Engineer: The target is arsenate reductase: MTDFPVTIFHNPKCGTSRNTLAIIEAAGYAPTVVEYLKTGWTLEQLKDLAARTGVGARGLLRVKGTPAEELGLTDPAIADDAILAAMVEHPILVERPIVVTPKGAVLARPKERVLDVLDRQPPADAS

The starting antibody Fv, with each chain numbered sequentially, is: VH: EVQLVQSGAEVKKPGASVKVSCKASGFDIEEYMIHWVRQRPGQGLEWIGWIFDYQDKTMFDPKFQGKARITVDASISTAYLELSRLRSDDTAVYYCSRHSLAYWGQGTLVTVSS VL: AVVMTQTPLSLPVTLGQPASISCKSSQSLTSKGGIILLNWFQQRPGQSPKRLIYLASYRDSGVPDRFSGSGSGTDFTLKISRVEAEDLGVYYCWQGTHEPRTFGQGTKLEIK

The predicted pose of the binder on its target:
């Protein structure tokens, strides 16, 4: 039983996303797991996450395996609002995983970044 | 260096099928859209369609629906264009391309003659 | 399908002089996010096409600065400030905003 809500925006086919979830569970949380490829994003949600993670729209942009370059989004002159609008239309354009807690939000790439938003740690490997 | 290397020229009779290959190097072919474009003798460029293998999606110009099939074999880094029920007016150079047509294969001449 | 209309279809030029090619689309090429997926291509005889301009106005790597693209909405222009012999060939506009993706008819750039 925990009173510290943890949400992970998760892609189960992504190793970093799975490993981040494992860290959260090892620290003793029962996170809310959102499969964003199924549920999609709203523009308001993406604006909030871009701000709260501190990486901005371009920092959330996933290029490999997505239509990002076909849509011209990799050009640095393209405005953040255009990137966010494309992410609503194509949820796969958003990097993963994103973790949200009462301490803040993080793009957990690398996975260890998740520890910045947890209020307890997984057990250290002491065997 | 991104490279797209296509299979050699083909000669076919009307009613036959052909399968043109496009081998990618310098990138993982399944992670990007691959386009096919044709150019009939003395004519302009015609967009056929694209495949995005990672998302299991294809798109075609309606005039090639049911005529063209686009596939990827990621294990050998190769995209294919298959054309069925060939006619003499399918004689053309066929190109594969990537990145909103930034990178082009060398083209494959398909000749359909009786 | 979006129709891409190029004018002129044949453009005779004198080397060292400017050239200008128009491309007009039957629908706006501006996406919901404000991106204009309009590209220009050059095809020299016997060669594969080569992309010159992407996003209406950005030159690809290695493209000389005598080439420039401009326009918005439905009206686009490719300019060559001083035509050189290596510039002779056929030029195409292409749109990626709408499915199916479509080319213009081509403009042949040739000596007078």
């Amino acid at each position: 039983m925990t009173d510290f809500p943890v949400t992970i925006f998760h892609n189960p086919k992504c190793g970093t996303s799975r490993n981040t979830l494992a860290i959260i569970e090892a620290a003793g949380y029962a996170p809310t797991v959102v499969e964003y490829l199924k549920t999609g994003w709203t523009l308001e949600q993406l604006k909030d996450l871009a701000a709260r993670t501190g990486v901005g729209a371009r920092g959330l942009l996933r290029v490999k395996g997505t239509p990002a370059e076909e849509l011209g989004l990799t050009d640095p002159a393209i405005a953040d609002d255009a990137i966010l609008a494309a992410m609503v239309e194509h949820p796969i354009l958003v990097e993963r995983p994103i973790v949200v807690t009462p301490k803040g939000a993080v793009l957990a790439r690398p996975k260890e970044r998740v520890l910045d938003v947890l209020d307890r740690q997984p057990p250290a490997d002491a065997s | 260096e991104v490279q797209l290397v296509q299979s050699g020229a083909e000669v076919k009779k009307p009613g036959a099928s052909v399968k043109v290959s496009c081998k990618a190097s310098g990138f993982d072919i399944e992670e990007y859209m691959i386009h096919w474009v044709r150019q009939r003798p003395g004519q302009g460029l015609e967009w056929i369609g694209w495949i995005f293998d990672y998302q299991d999606k294809t798109m075609f110009d309606p005039k090639f629906q049911g005529k063209a099939r686009i596939t990827v074999d990621a294990s050998i880094s190769t995209a294919y264009l298959e054309l069925s029920r060939l006619r003499s007016d399918d004689t053309a150079v066929y190109y594969c391309s990537r990145h909103s047509l930034a990178y082009w294969g060398q083209g494959t001449l398909v000749t359909v003659s009786s | 399908a979006v129709v891409m209309t190029q004018t002129p279809l044949s453009l005779p030029v004198t080397l060292g002089q400017p050239a200008s090619i128009s491309c007009k689309s039957s629908q706006s090429l501006t996406s919901k996010g404000g991106i204009i997926l309009l590209n220009w291509f050059q095809q020299r005889p016997g060669q594969s096409p080569k992309r010159l301009i992407y996003l209406a106005s950005y030159r690809d790597s290695g493209v000389p600065d005598r080439f420039s693209g401009s326009g918005s909405g439905t009206d686009f222009t490719l300019k060559i400030s001083r035509v050189e012999a290596e510039d002779l060939g056929v030029y195409y506009c292409w749109q990626g905003t709408h499915e199916p993706r479509t080319f213009g008819q081509g403009t042949k750039l040739e000596i007078k």

Analyst: Every structure, gain, loss and neutral effect here is computed rather than measured.

Engineer: Does M to Y at heavy position 33 improve binding, or is it a liability?

Analyst: It's a predicted liability. Heavy M33 rests against target E70, and the tyrosine candidate has no reliable pose, so its contacts can't explain the loss. Methionine stays.

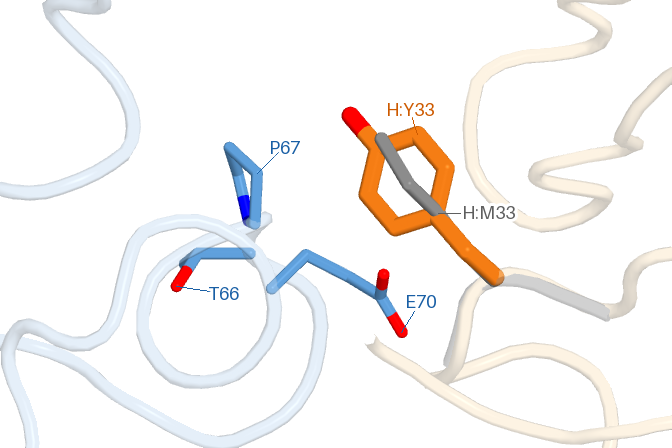
Heavy M to Y at position 33, overlaid on the earlier pose near target T66, P67 and E70, with the old side chain gray, the new orange and target residues blue. The close-ups each come from a single predicted structure, whose polar contacts are dashed; some don't hold up in repeat predictions, and the text doesn't count them.

Engineer: After I to T at light position 35, how well does the antibody bind?

Analyst: Far less well, the prediction says. Light I35 only grazes target L71, L73 and A82, and the threonine candidate can't be placed with confidence. A smaller, polar side chain may suit that greasy patch poorly.

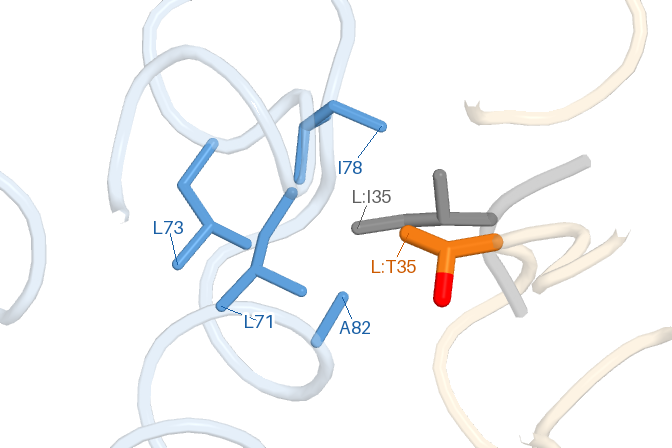
Light I to T at position 35, beside target L71, L73, I78 and A82.

Engineer: Does S to P at heavy position 100 leave binding unchanged?

Analyst: No, predicted binding falls sharply, and the pose becomes uncertain. Heavy S100 hydrogen-bonds to target E70 through both backbone and side chain. Proline has neither a backbone NH nor a hydroxyl, so it probably can't supply those bonds.

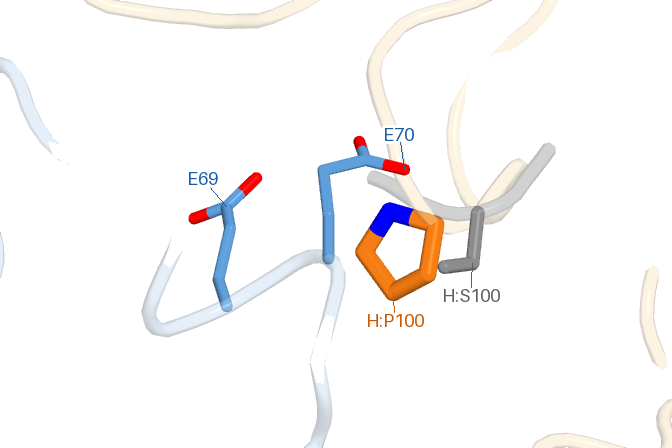
Heavy S to P at position 100, overlaid on the earlier pose near target E69 and E70.

Engineer: Would you expect L to F at light position 37, with L to G at light position 55, to loosen the hold?

Analyst: Yes, the modelled hold loosens greatly, with no dependable pose. Light L37 sits against target L71, and light L55 against target G72 and I78. Phenylalanine may crowd one spot while glycine empties the other, but their effects can't be separated.

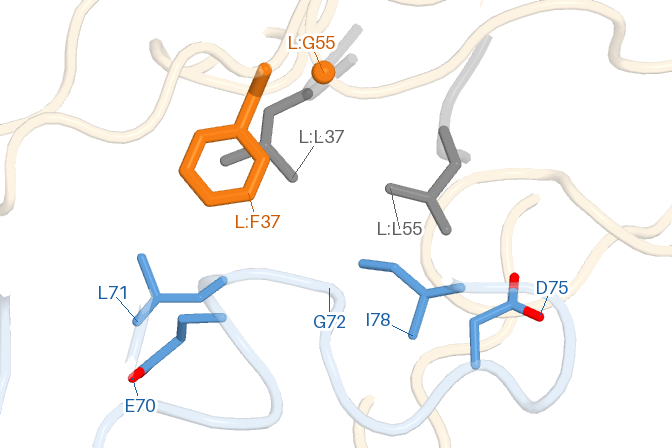
Light L to F at position 37 and L to G at position 55, near target L71, G72 and I78.

Engineer: Would E to L at heavy position 31 hurt the grip?

Analyst: No, it's predicted to improve it. Leucine keeps the glutamate's contact with target K64 and its backbone-to-backbone hydrogen bond with target G65, and now packs against that glycine too. Nonpolar packing seems more useful here than a negative charge. This becomes the best design so far.

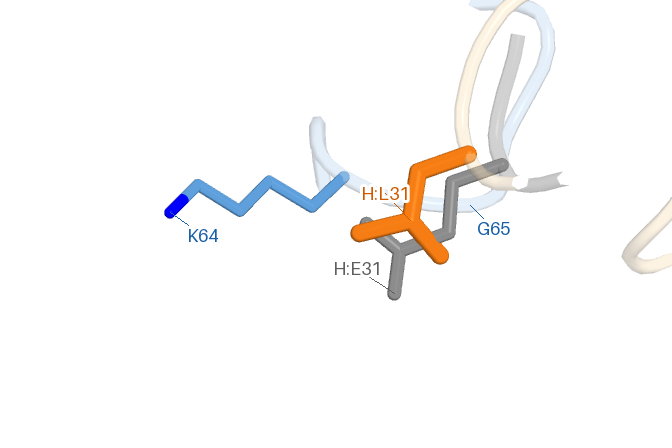
Heavy E to L at position 31, beside target K64 and G65.

Engineer: Is Y to N at heavy position 32 an improvement or a liability?

Analyst: A large liability, by prediction. Heavy Y32 lies against target E69, while the asparagine candidate has no trustworthy pose. A small amide probably can't replace the ring's broad surface.

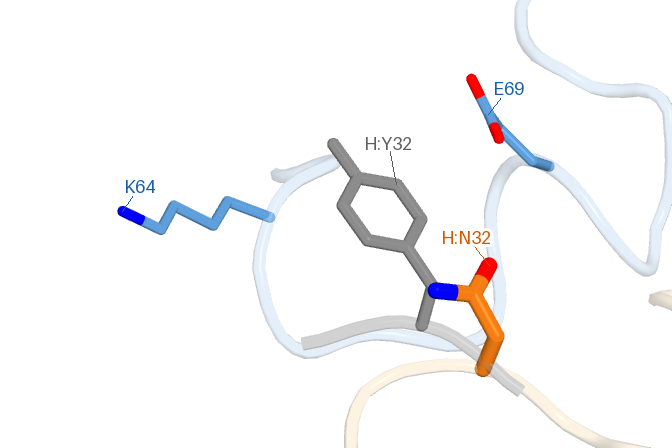
Heavy Y to N at position 32, near target K64 and E69.

Engineer: After F to G at heavy position 52 and R to F at light position 101, how well does it bind?

Analyst: Computed binding is much weaker, and the pose is unclear. Heavy F52 covers target G65, T66 and P67, and light R101 forms a salt bridge with target E70. The candidate removes both that ring and that charge, so either or both could be responsible.

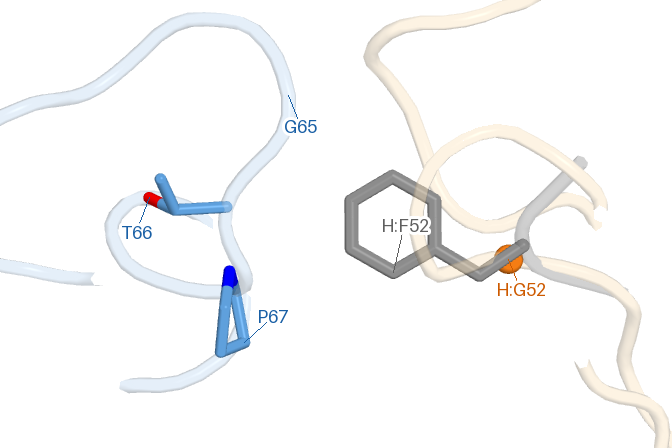
Heavy F to G at position 52, overlaid on the earlier pose near target G65, T66 and P67.

Engineer: Does H to K at heavy position 99 leave binding unchanged?

Analyst: No, predicted binding goes up. Both residues press against target E69 and hydrogen-bond through their backbone to target E70, so the contacts don't explain it. Lysine's fuller positive charge may suit these acidic neighbors. It joins heavy L31 in the best design so far.

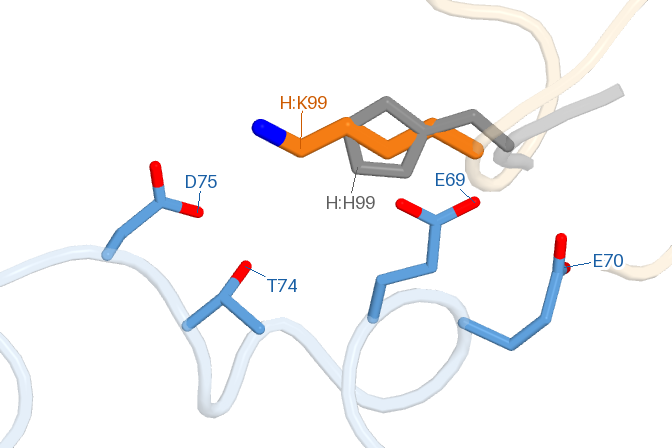
Heavy H to K at position 99, near target E69, E70 and D75.

Engineer: Would you expect K to N at that same position to loosen the hold?

Analyst: Yes, the modelled hold loosens. Asparagine makes the same contacts with target E69 and E70 but is uncharged, which fits the idea that positive charge helps. Lysine stays.

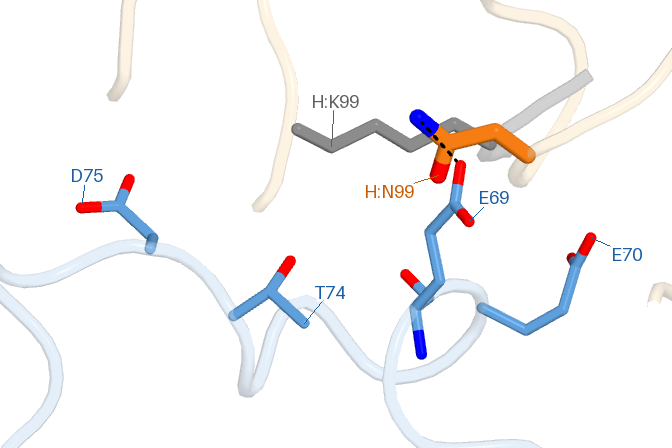
Heavy K to N at position 99, near target E69, E70 and D75.

Engineer: Would G to F at light position 33, with Y to K at light position 58, hurt the grip?

Analyst: No, the predicted grip improves. Light F33 trades glycine's backbone hydrogen bond to target E89 for packing across target A85, A86, E89 and H90. Light K58 gives up tyrosine's packing against target A77 and I78, and only brushes target D75 and A77.

Nearby, light K32 gains a salt bridge with target E89, and light I35 settles against target I78 and A82. Heavy S100 loses its bond to the backbone of target E70, and light L55 leaves target G72. The new ring plausibly helps by covering helix surface, but neither change appears alone. Both carry forward.

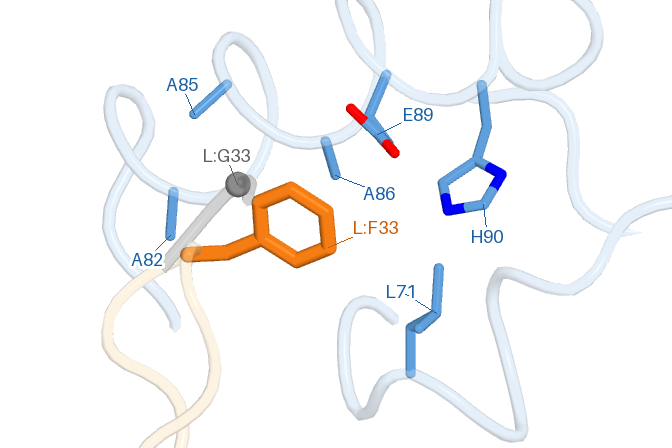
Light G to F at position 33, beside target A85, A86, E89 and H90.

Engineer: On this background, does M to Y at heavy position 33 improve binding, or is it a liability?

Analyst: Neither; it's predicted to be about neutral. Tyrosine keeps the contact with target E70 and reaches target P67. However, heavy F52 loses that proline, and hydrogen bonds disappear from heavy Q55 to target G65 and from heavy K99 to target E70. These may cancel the gain. The same change hurts in the starting design, so context appears to matter. Methionine stays.

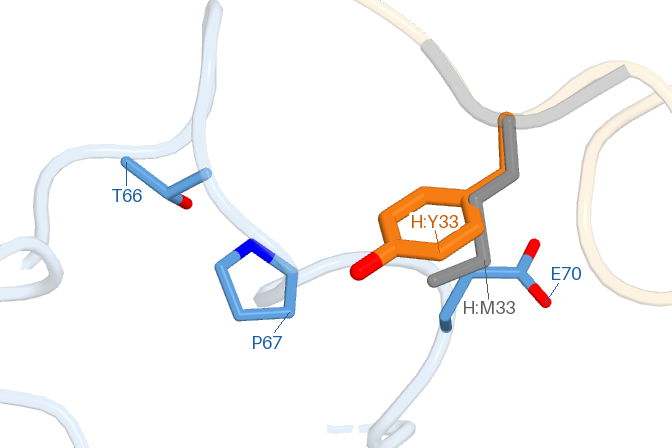
Heavy M to Y at position 33, beside target T66, P67 and E70.

Engineer: After Y to I at heavy position 32 and Y to H at heavy position 54, how well does it bind?

Analyst: It's expected to bind far less well than the best design so far. Heavy H54 keeps tyrosine's hydrogen bond to target R62 and contact with target G65. Heavy I32 loses target E69 and finds no stable partner, while heavy L31 slips off target K64. That points toward position 32, though the pairing leaves it unproven.

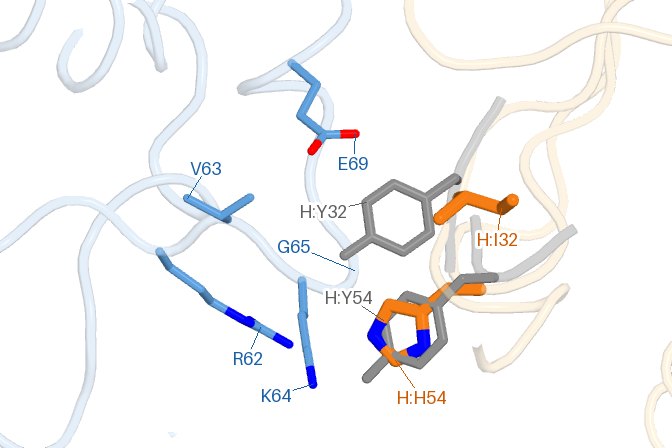
Heavy Y to I at position 32 and Y to H at position 54, near target R62, K64, G65 and E69.

Engineer: Does Y to F at heavy position 32 leave binding unchanged?

Analyst: Yes, predicted binding is about the same. Phenylalanine still meets target E69 and adds target K64, though heavy K99 loses its backbone bond to target E70. Alongside asparagine and isoleucine, this suggests the ring matters more than the hydroxyl. Tyrosine stays.

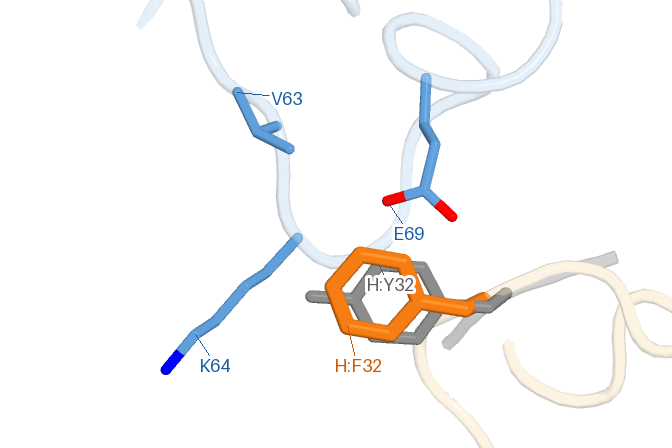
Heavy Y to F at position 32, near target V63, K64 and E69.

Engineer: Would you expect Y to L at heavy position 54 to loosen the hold?

Analyst: No, the computed hold is essentially unchanged. Leucine loses the hydrogen bond to target R62 but still rests on target G65, so that bond looks dispensable. The change isn't carried forward.

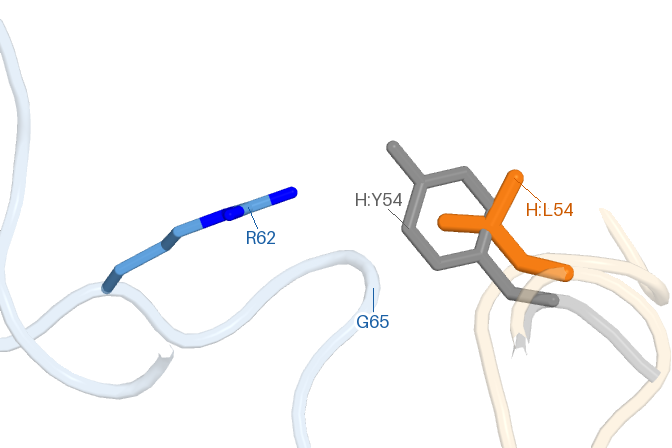
Heavy Y to L at position 54, beside target R62 and G65.

Engineer: Would F to I at heavy position 52 hurt the grip?

Analyst: Yes, it's predicted to weaken it. Phenylalanine spans target G65, T66 and P67, whereas isoleucine reaches only the proline. Light K58 gains packing against target D75, but heavy H35 loses its packing against target E70. A flat ring probably covers this stretch better than a branched chain.

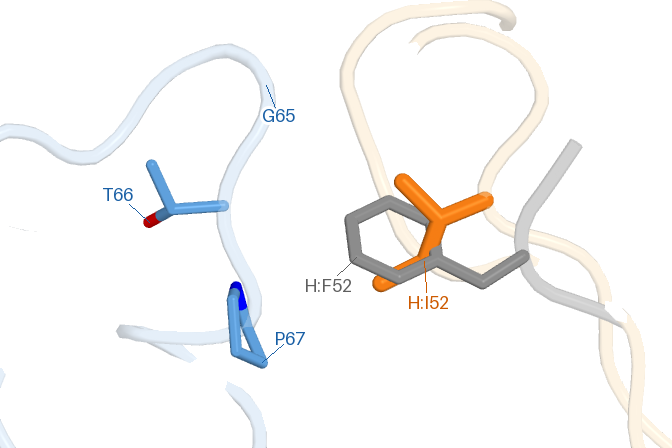
Heavy F to I at position 52, beside target G65, T66 and P67.

Engineer: Does F to L at light position 33 improve binding, or is it a liability?

Analyst: It's a predicted liability. Leucine keeps target A85 and A86 but misses target E89 and H90. Packing also disappears between light I35 and target A82, and between heavy H35 and target E70. The ring's wider reach seems to matter, and phenylalanine stays.

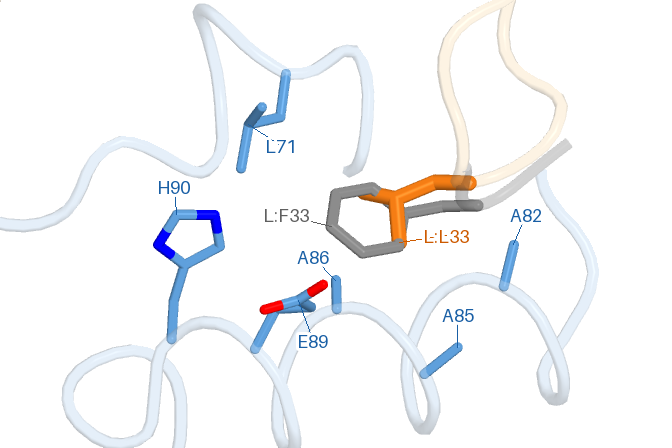
Light F to L at position 33, beside target A85, A86, E89 and H90.

Engineer: Which design is best overall?

Analyst: The one carrying heavy L31 and K99 with light F33 and K58. It's predicted to bind far better than the start, with a confidently modelled interface: VH: EVQLVQSGAEVKKPGASVKVSCKASGFDIELYMIHWVRQRPGQGLEWIGWIFDYQDKTMFDPKFQGKARITVDASISTAYLELSRLRSDDTAVYYCSRKSLAYWGQGTLVTVSS VL: AVVMTQTPLSLPVTLGQPASISCKSSQSLTSKFGIILLNWFQQRPGQSPKRLIYLASKRDSGVPDRFSGSGSGTDFTLKISRVEAEDLGVYYCWQGTHEPRTFGQGTKLEIK

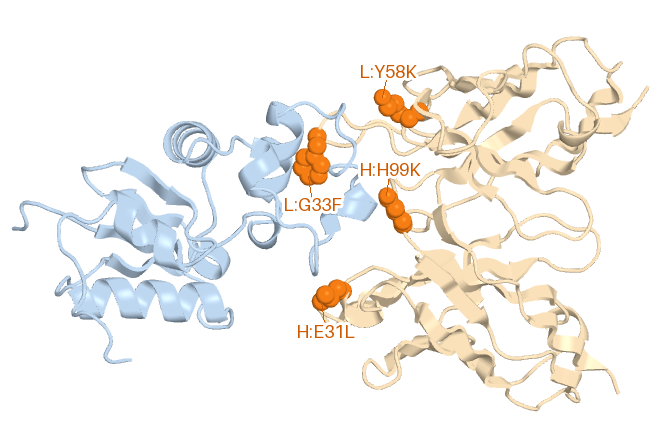
The final complex, with the target pale blue, the binder pale orange and side chains that differ from the start as orange spheres.

Engineer: What does this target want from a binder?

Analyst: The predictions favor positive charges and hydrogen-bond donors around target E69 and E70, supplied by heavy H35, R98, K99 and S100 and light R101. They favor aromatic rings at heavy 32 against target E69, at heavy 52 over target G65 to P67, and at light 33 across target A85, A86, E89 and H90. Leucine suits heavy 31, and nonpolar light I35, L37 and L55 cover the patch around target L71, I78 and A82.

Heavy 54 tolerates leucine, tyrosine offers no gain at heavy 33, and light K58's own contribution is unresolved. The predictions argue against proline at heavy 100, an uncharged amide at heavy 99, a small polar residue at light 35, and trading the favored rings for smaller side chains.